Interviewer: A tyrosine on a helix, beside a glycine-rich loop, marks this site on an acylphosphatase from Lactobacillales.

The target: MKHLSINVDGLVQGVGFRYSTLQVAVELGVTGTVRNELDGSVSIEAEAPQKELYIFLNRVKSSPSPFGKVRKLDYTFSDDLQHYKKFTVIG

The starting nanobody, numbered sequentially along its chain: EVQLVESGGGLVQAGGSLRLFCAASGFTVSSYEMAWLRQAPGKRREWVALINPGGDTYYADSVKDRFTISRDNAKNTVSLQMNSLKPEDTAIYFCARLRDGIIDLWGQGTQVTVSS

In silico complex, binder last:
Amino acid sequence: MKHLSINVDGLVQGVGFRYSTLQVAVELGVTGTVRNELDGSVSIEAEAPQKELYIFLNRVKSSPSPFGKVRKLDYTFSDDLQHYKKFTVIG
Amino acid sequence: EVQLVESGGGLVQAGGSLRLFCAASGFTVSSYEMAWLRQAPGKRREWVALINPGGDTYYADSVKDRFTISRDNAKNTVSLQMNSLKPEDTAIYFCARLRDGIIDLWGQGTQVTVSS
């Protein structure tokens, strides 16, 4: 129903963050992608009904991995759907 | 073939200690992020500790200062020293390898039971 783009900065690479994000997404029925960026951040694209996306966003903001720390989080909602079939770690 | 085999679990009184071992074959443990996770009955599998290739270590808040993850590159093992054990530490403990942002290899698990 909605598309959510997230960029997360902090201690988010090498701490199980991407795997833990995938687990949260599967739990909530969120589709999309997560990847490490070269600048040390993590980028997430997520699609679901808006209610599930707010729950997902809050779980990401609190770091889905206990080893991670989210210092900064930027996000944008849109109606421009990519129609993801599942949630995938892509990089 | 690639595998992880855990050992060292058992029954221990609260306040006691155990050391778990994870023997790896078919790959070098120091090349990957390696982790311990645990699962108590009726609960989700949760992260316990992680060691990365550079040797940095991370712990869940519930085990911090009581558990120590370490790596023996000569024996190709990862271990978890568990001190000051509490009944809430009762779980099946799993060793895991992370590759490309996912856990792609699990051990079979070892049971730890902490009695009061």

How do they meet?

Designer: Every structure and binding effect here is computed rather than measured. That tyrosine, target Tyr19, meets the nanobody's CDR3 and framework Trp47. Trp47 also touches target Gly16, Pro66 and Phe67 and hydrogen-bonds to target Ser20. Framework Arg44 forms a salt bridge with target Glu27, while CDR2 covers target Val15 and Phe67.

Interviewer: The start is our working design. Does a nanobody with p.Glu33Val, p.Leu50Gln and p.Tyr59Arg at least match it?

Designer: No, it is predicted to fall far short. Originally, CDR1's Glu33 rests on target Gly14, while in CDR2 Leu50 covers target Val15 and Phe67, and Tyr59 grazes that ring. The variant cannot be placed reliably, perhaps because polar glutamine suits this greasy patch poorly.

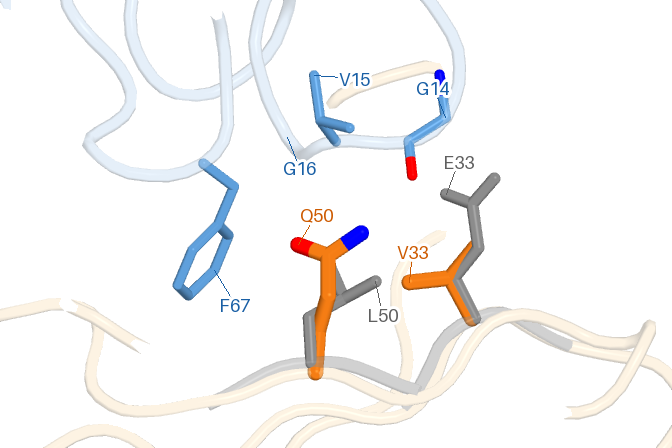
Mutations p.Leu50Gln and p.Glu33Val are overlaid on the earlier pose, old side chains gray and new orange, with target Gly14, Val15 and Phe67 in blue. Dashes in these pictures mark polar contacts in a single prediction; the text follows the consensus of the predictions, so the two can differ.

Interviewer: Do p.Leu50Val, p.Gly101Tyr and p.Ile103Trp gain affinity?

Designer: No, predicted affinity drops sharply, and the binding position becomes uncertain. In CDR3, Gly101 makes a backbone-to-backbone hydrogen bond with target Tyr19, and Ile103 leans on that tyrosine. Large rings could crowd it, while valine shortens Leu50's reach.

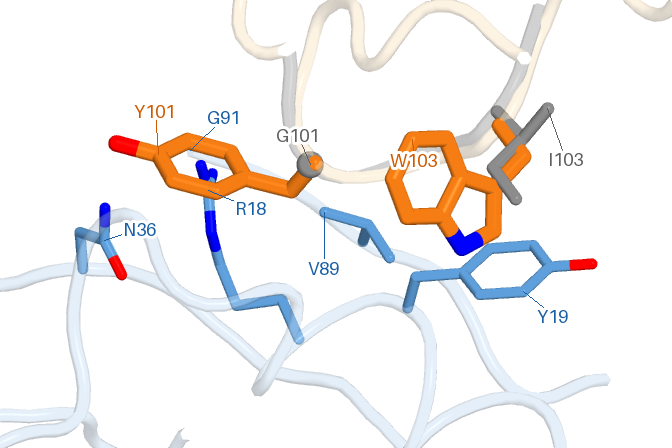
Mutations p.Gly101Tyr and p.Ile103Trp are overlaid on the earlier pose by target Arg18, Tyr19 and Val89.

Interviewer: Do p.Leu50Met, p.Tyr58Asp and p.Gly101Lys weaken or strengthen the grip?

Designer: They greatly weaken the predicted grip, leaving no dependable arrangement. CDR2's Tyr58 shares target Val15 and Phe67 with Leu50, and aspartate would put charge on that nonpolar surface. Lysine might also disturb Gly101's backbone bond.

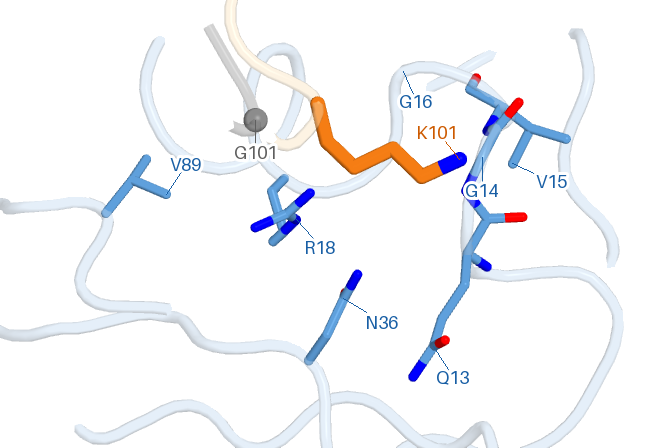
Mutation p.Gly101Lys is overlaid on the earlier pose near target Gly16, Arg18 and Val89.

Interviewer: Is a variant with p.Leu50Pro, p.Tyr59Met, p.Leu98Phe and p.Asp100Phe worse than the working design?

Designer: Yes, far worse in prediction, with no trustworthy fit. In CDR3, Leu98 only brushes target Gly16, and Asp100 skims target Arg18 and Val89. Phenylalanines may be too bulky there, and proline could distort the strand carrying Leu50.

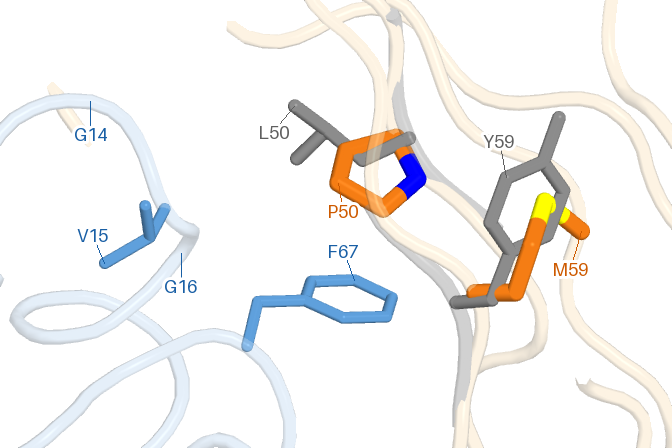
Mutations p.Leu50Pro and p.Tyr59Met are overlaid on the earlier pose by target Val15 and Phe67.

Interviewer: Does the combination p.Glu33Gly, p.Leu50Asp, p.Tyr59Phe and p.Leu98Ile keep up?

Designer: No, it is predicted to lag badly, and its placement is unresolved. Glycine removes the side chain resting on target Gly14, and aspartate brings charge to target Val15 and Phe67. Either could outweigh the milder swaps.

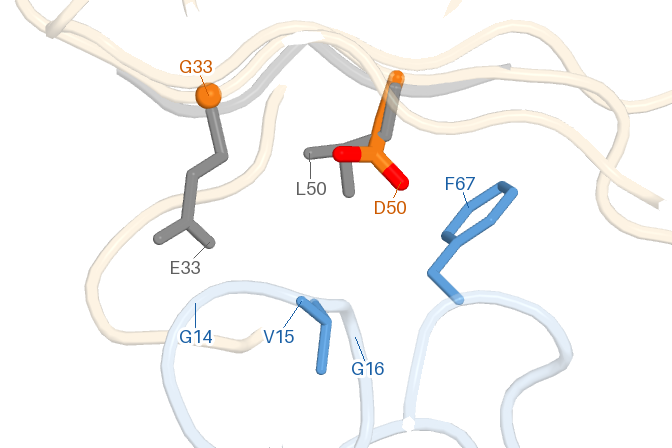
Mutations p.Leu50Asp and p.Glu33Gly are overlaid on the earlier pose by target Gly14, Val15 and Phe67.

Interviewer: Is affinity gained with p.Tyr58Thr, p.Asp100Asn and p.Ile102Phe?

Designer: No, the computed loss is large, with no credible docking. Threonine lacks the ring that covers target Val15 and Phe67. CDR3's Ile102 sits against target Val89, where phenylalanine may fit poorly.

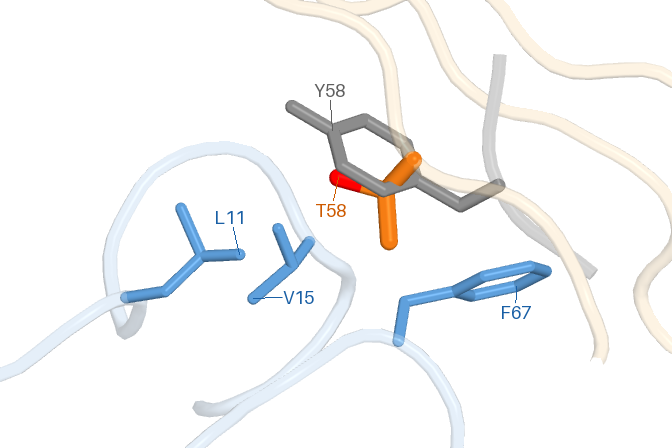
Mutation p.Tyr58Thr is shown with target Leu11, Val15 and Phe67.

Interviewer: Which way do p.Tyr58Phe, p.Tyr59Phe and p.Gly101Ile move the grip?

Designer: Toward a much weaker one, in prediction, with no settled orientation. The tyrosines lose only their hydroxyls, so I suspect the isoleucine. Gly101's close backbone approach to target Tyr19 may leave no room for a side chain.

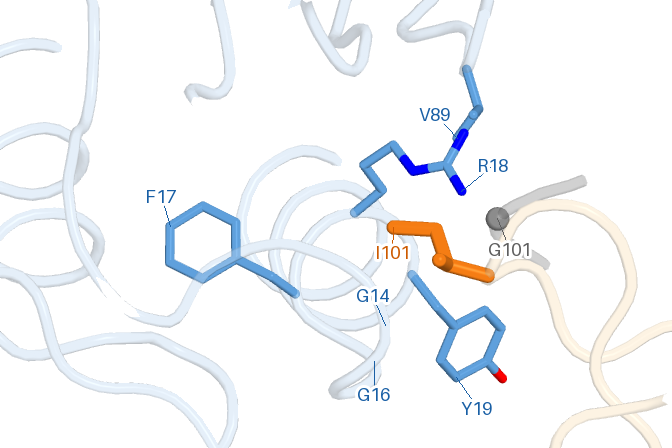
Mutation p.Gly101Ile is overlaid on the earlier pose by target Gly16, Arg18 and Tyr19.

Interviewer: Is binding worse with p.Leu50Lys, p.Tyr58Phe, p.Tyr59Thr and p.Leu98Tyr?

Designer: Yes, it is expected to be much worse, and the complex is poorly defined. Burying lysine against target Val15 and Phe67 would be costly, and tyrosine might crowd target Gly16.

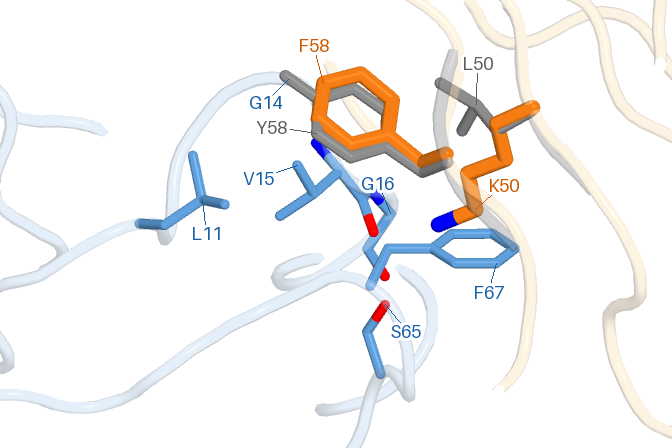
Mutations p.Leu50Lys and p.Tyr58Phe are overlaid on the earlier pose by target Val15 and Phe67.

Interviewer: Do p.Leu98Met, p.Asp100Gln, p.Ile102Leu and p.Ile103Leu reach the working design's standard?

Designer: Yes, they are predicted to surpass it, and all carry forward. Met98 settles against target Gly16, which leucine only brushed. Leu102 keeps target Val89, Leu103 keeps target Tyr19, and Gln100 stays peripheral. Flexible methionine may fit the loop better, though no mutation is isolated.

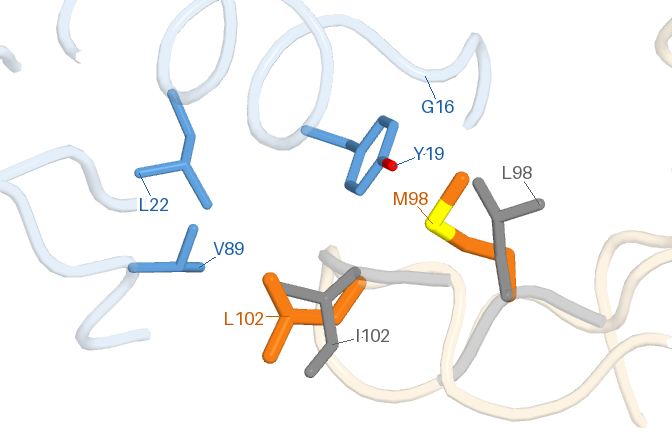
Mutations p.Ile102Leu and p.Leu98Met are shown with target Gly16, Tyr19 and Val89.

Interviewer: Do p.Glu33Tyr, p.Leu50Ala, p.Tyr58Asn and p.Tyr59Asn raise affinity from there?

Designer: No, modelled affinity falls steeply, and no placement is convincing. Glu33 only grazes target Gly14 in this working design, so the likelier cause is stripping the hydrophobic cover from target Val15 and Phe67.

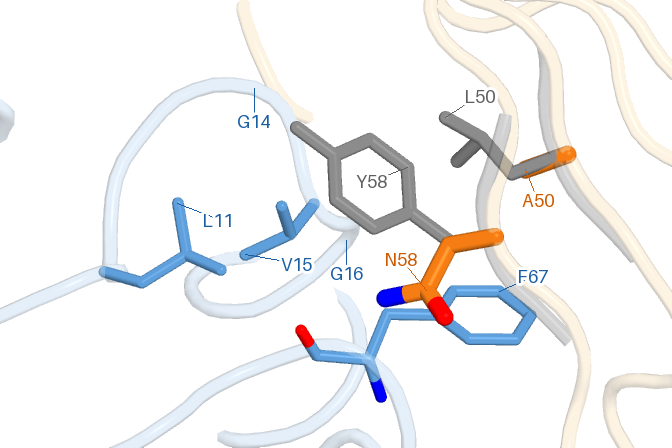
Mutations p.Tyr58Asn and p.Leu50Ala are overlaid on the earlier pose by target Val15 and Phe67.

Interviewer: Do p.Leu50Ile, p.Leu102Tyr and p.Leu103Val loosen or tighten the hold?

Designer: They loosen the predicted hold greatly, leaving the geometry in doubt. Isoleucine stays greasy but branches nearer the backbone, so shape may matter against target Val15 and Phe67. Alternatively, tyrosine may crowd target Val89, or valine may not reach target Tyr19.

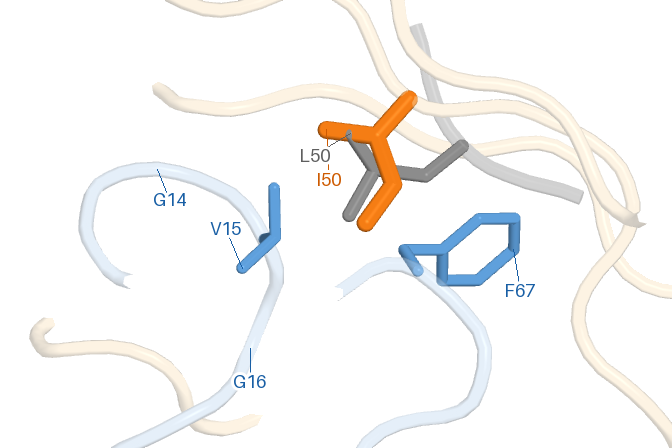
Mutation p.Leu50Ile is shown with target Val15 and Phe67.

Interviewer: Is a variant with p.Tyr58Phe, p.Gln100Glu and p.Leu103Met worse at binding?

Designer: No, it is predicted to be better, and becomes the working design. Phe58 still covers target Val15 and Phe67, Met103 stays on target Tyr19, and Glu100 only skims target Arg18 and Val89. Those unchanged partners don't explain the gain, though glutamate could complement the arginine's charge. Phe58's earlier failures probably reflect its companion mutations.

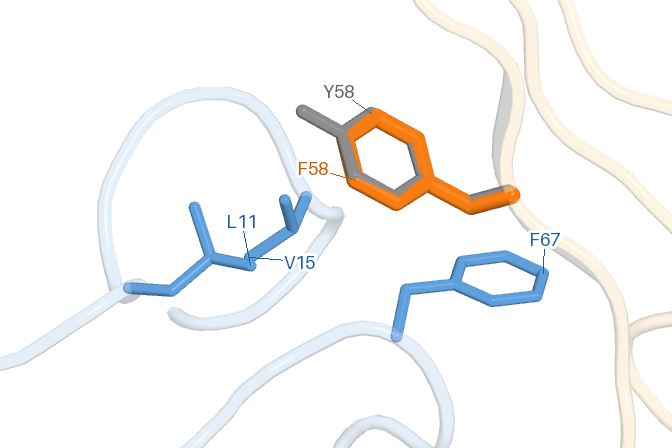
Mutation p.Tyr58Phe is shown with target Leu11, Val15 and Phe67.

Interviewer: Do p.Phe58Tyr, p.Met98Leu, p.Leu102Asp and p.Met103Ile clear that bar?

Designer: No, they are predicted to miss it widely. Tyr58 and Ile103 keep their partners. But Met98 lies against target Tyr19 in the working design, whereas Leu98 merely brushes target Gly16. Asp102 leaves target Val89 and only grazes target Tyr19 and Leu22, plausibly because charge suits valine poorly.

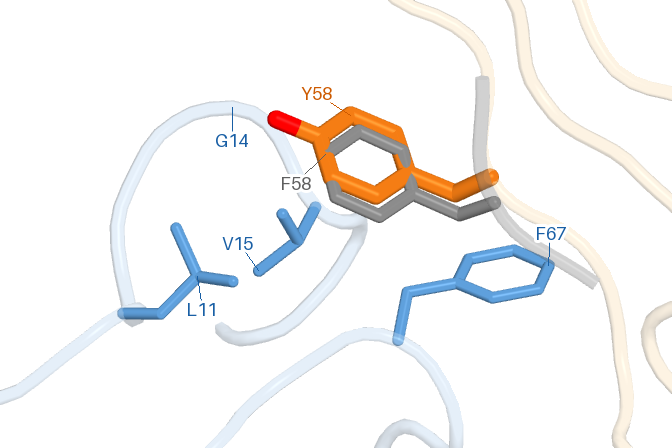
Mutation p.Phe58Tyr is shown with target Leu11, Val15 and Phe67.

Interviewer: Are p.Glu33Arg, p.Glu100Met and p.Met103Ile a gain in affinity?

Designer: No, they bring a large predicted loss and no reliable binding mode. Arginine reverses the charge beside target Gly14, and methionine removes the acid near target Arg18. Either could matter, as could reshaping the contact with target Tyr19.

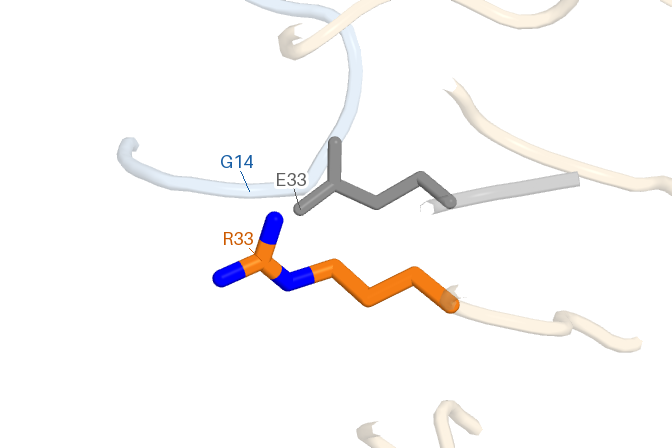
Mutation p.Glu33Arg is shown with target Gly14.

Interviewer: Is the grip weaker or stronger with p.Phe58His, p.Tyr59Gly, p.Glu100Asp and p.Leu102Phe?

Designer: Far weaker, as computed, and the variant finds no clear seat. Histidine offers target Val15 and Phe67 a more polar ring, glycine may loosen CDR2, and an aromatic again faces target Val89.

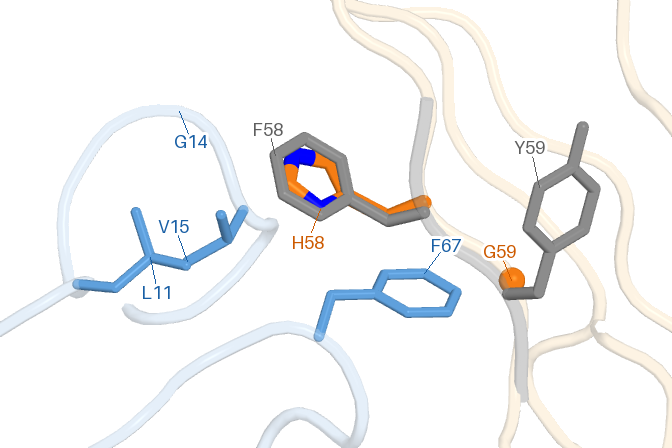
Mutations p.Phe58His and p.Tyr59Gly are shown with target Val15 and Phe67.

Interviewer: Does a variant with p.Phe58Tyr, p.Met98Leu, p.Glu100Gly and p.Met103Ile bind worse?

Designer: Yes, it is predicted to be plainly worse. Tyr58 adds target Leu11 to its partners, Gly100 remains marginal and Ile103 keeps target Tyr19, but Leu98 again loses that tyrosine. The trial pairing the same three reversions with Asp102 fares far worse, which hints that Leu102 matters, although position 100 differs too.

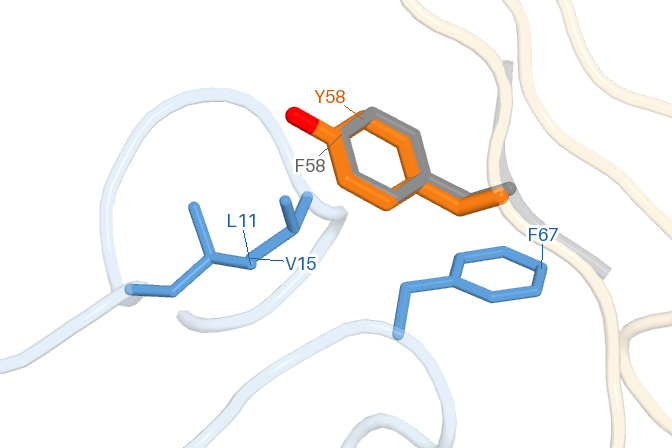
Mutation p.Phe58Tyr is shown with target Leu11, Val15 and Phe67.

Interviewer: Which design is best overall?

Designer: The one carrying p.Tyr58Phe, p.Leu98Met, p.Asp100Glu, p.Ile102Leu and p.Ile103Met. It is predicted to bind far better than the start, with moderate confidence in the interface.

Its sequence: EVQLVESGGGLVQAGGSLRLFCAASGFTVSSYEMAWLRQAPGKRREWVALINPGGDTFYADSVKDRFTISRDNAKNTVSLQMNSLKPEDTAIYFCARMREGLMDLWGQGTQVTVSS

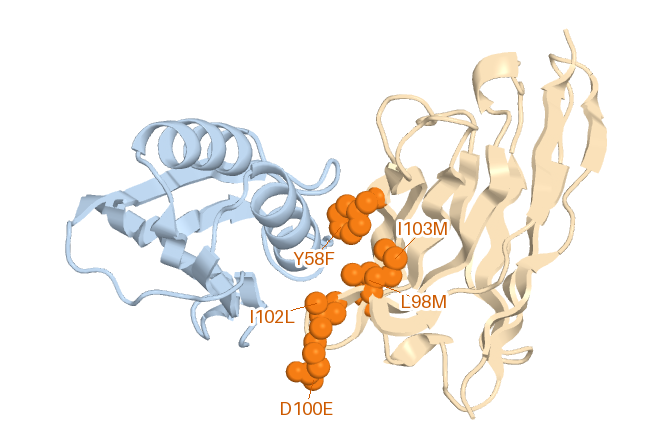
The final complex shows the target in pale blue and the binder in pale orange, with side chains that differ from the start as orange spheres.

Interviewer: What does this target want from a binder?

Designer: The predictions favor hydrophobic cover for target Val15 and Phe67, from Leu50 and an aromatic at 58, phenylalanine in the best design. Around target Tyr19 they favor flexible methionines at 98 and 103, with Gly101 making the backbone bond. Target Val89 suits an aliphatic residue such as Leu102. The best design also keeps Glu33 on target Gly14 and has Glu100 near target Arg18. Trp47 and Arg44's salt bridge persist, but no trial tests them.

Because mutations come in groups, individual blame remains an inference. Still, the predictions argue against replacing Leu50 or Glu33, adding a side chain at 101, putting small or polar residues at 58, or placing rings or an acid at 102.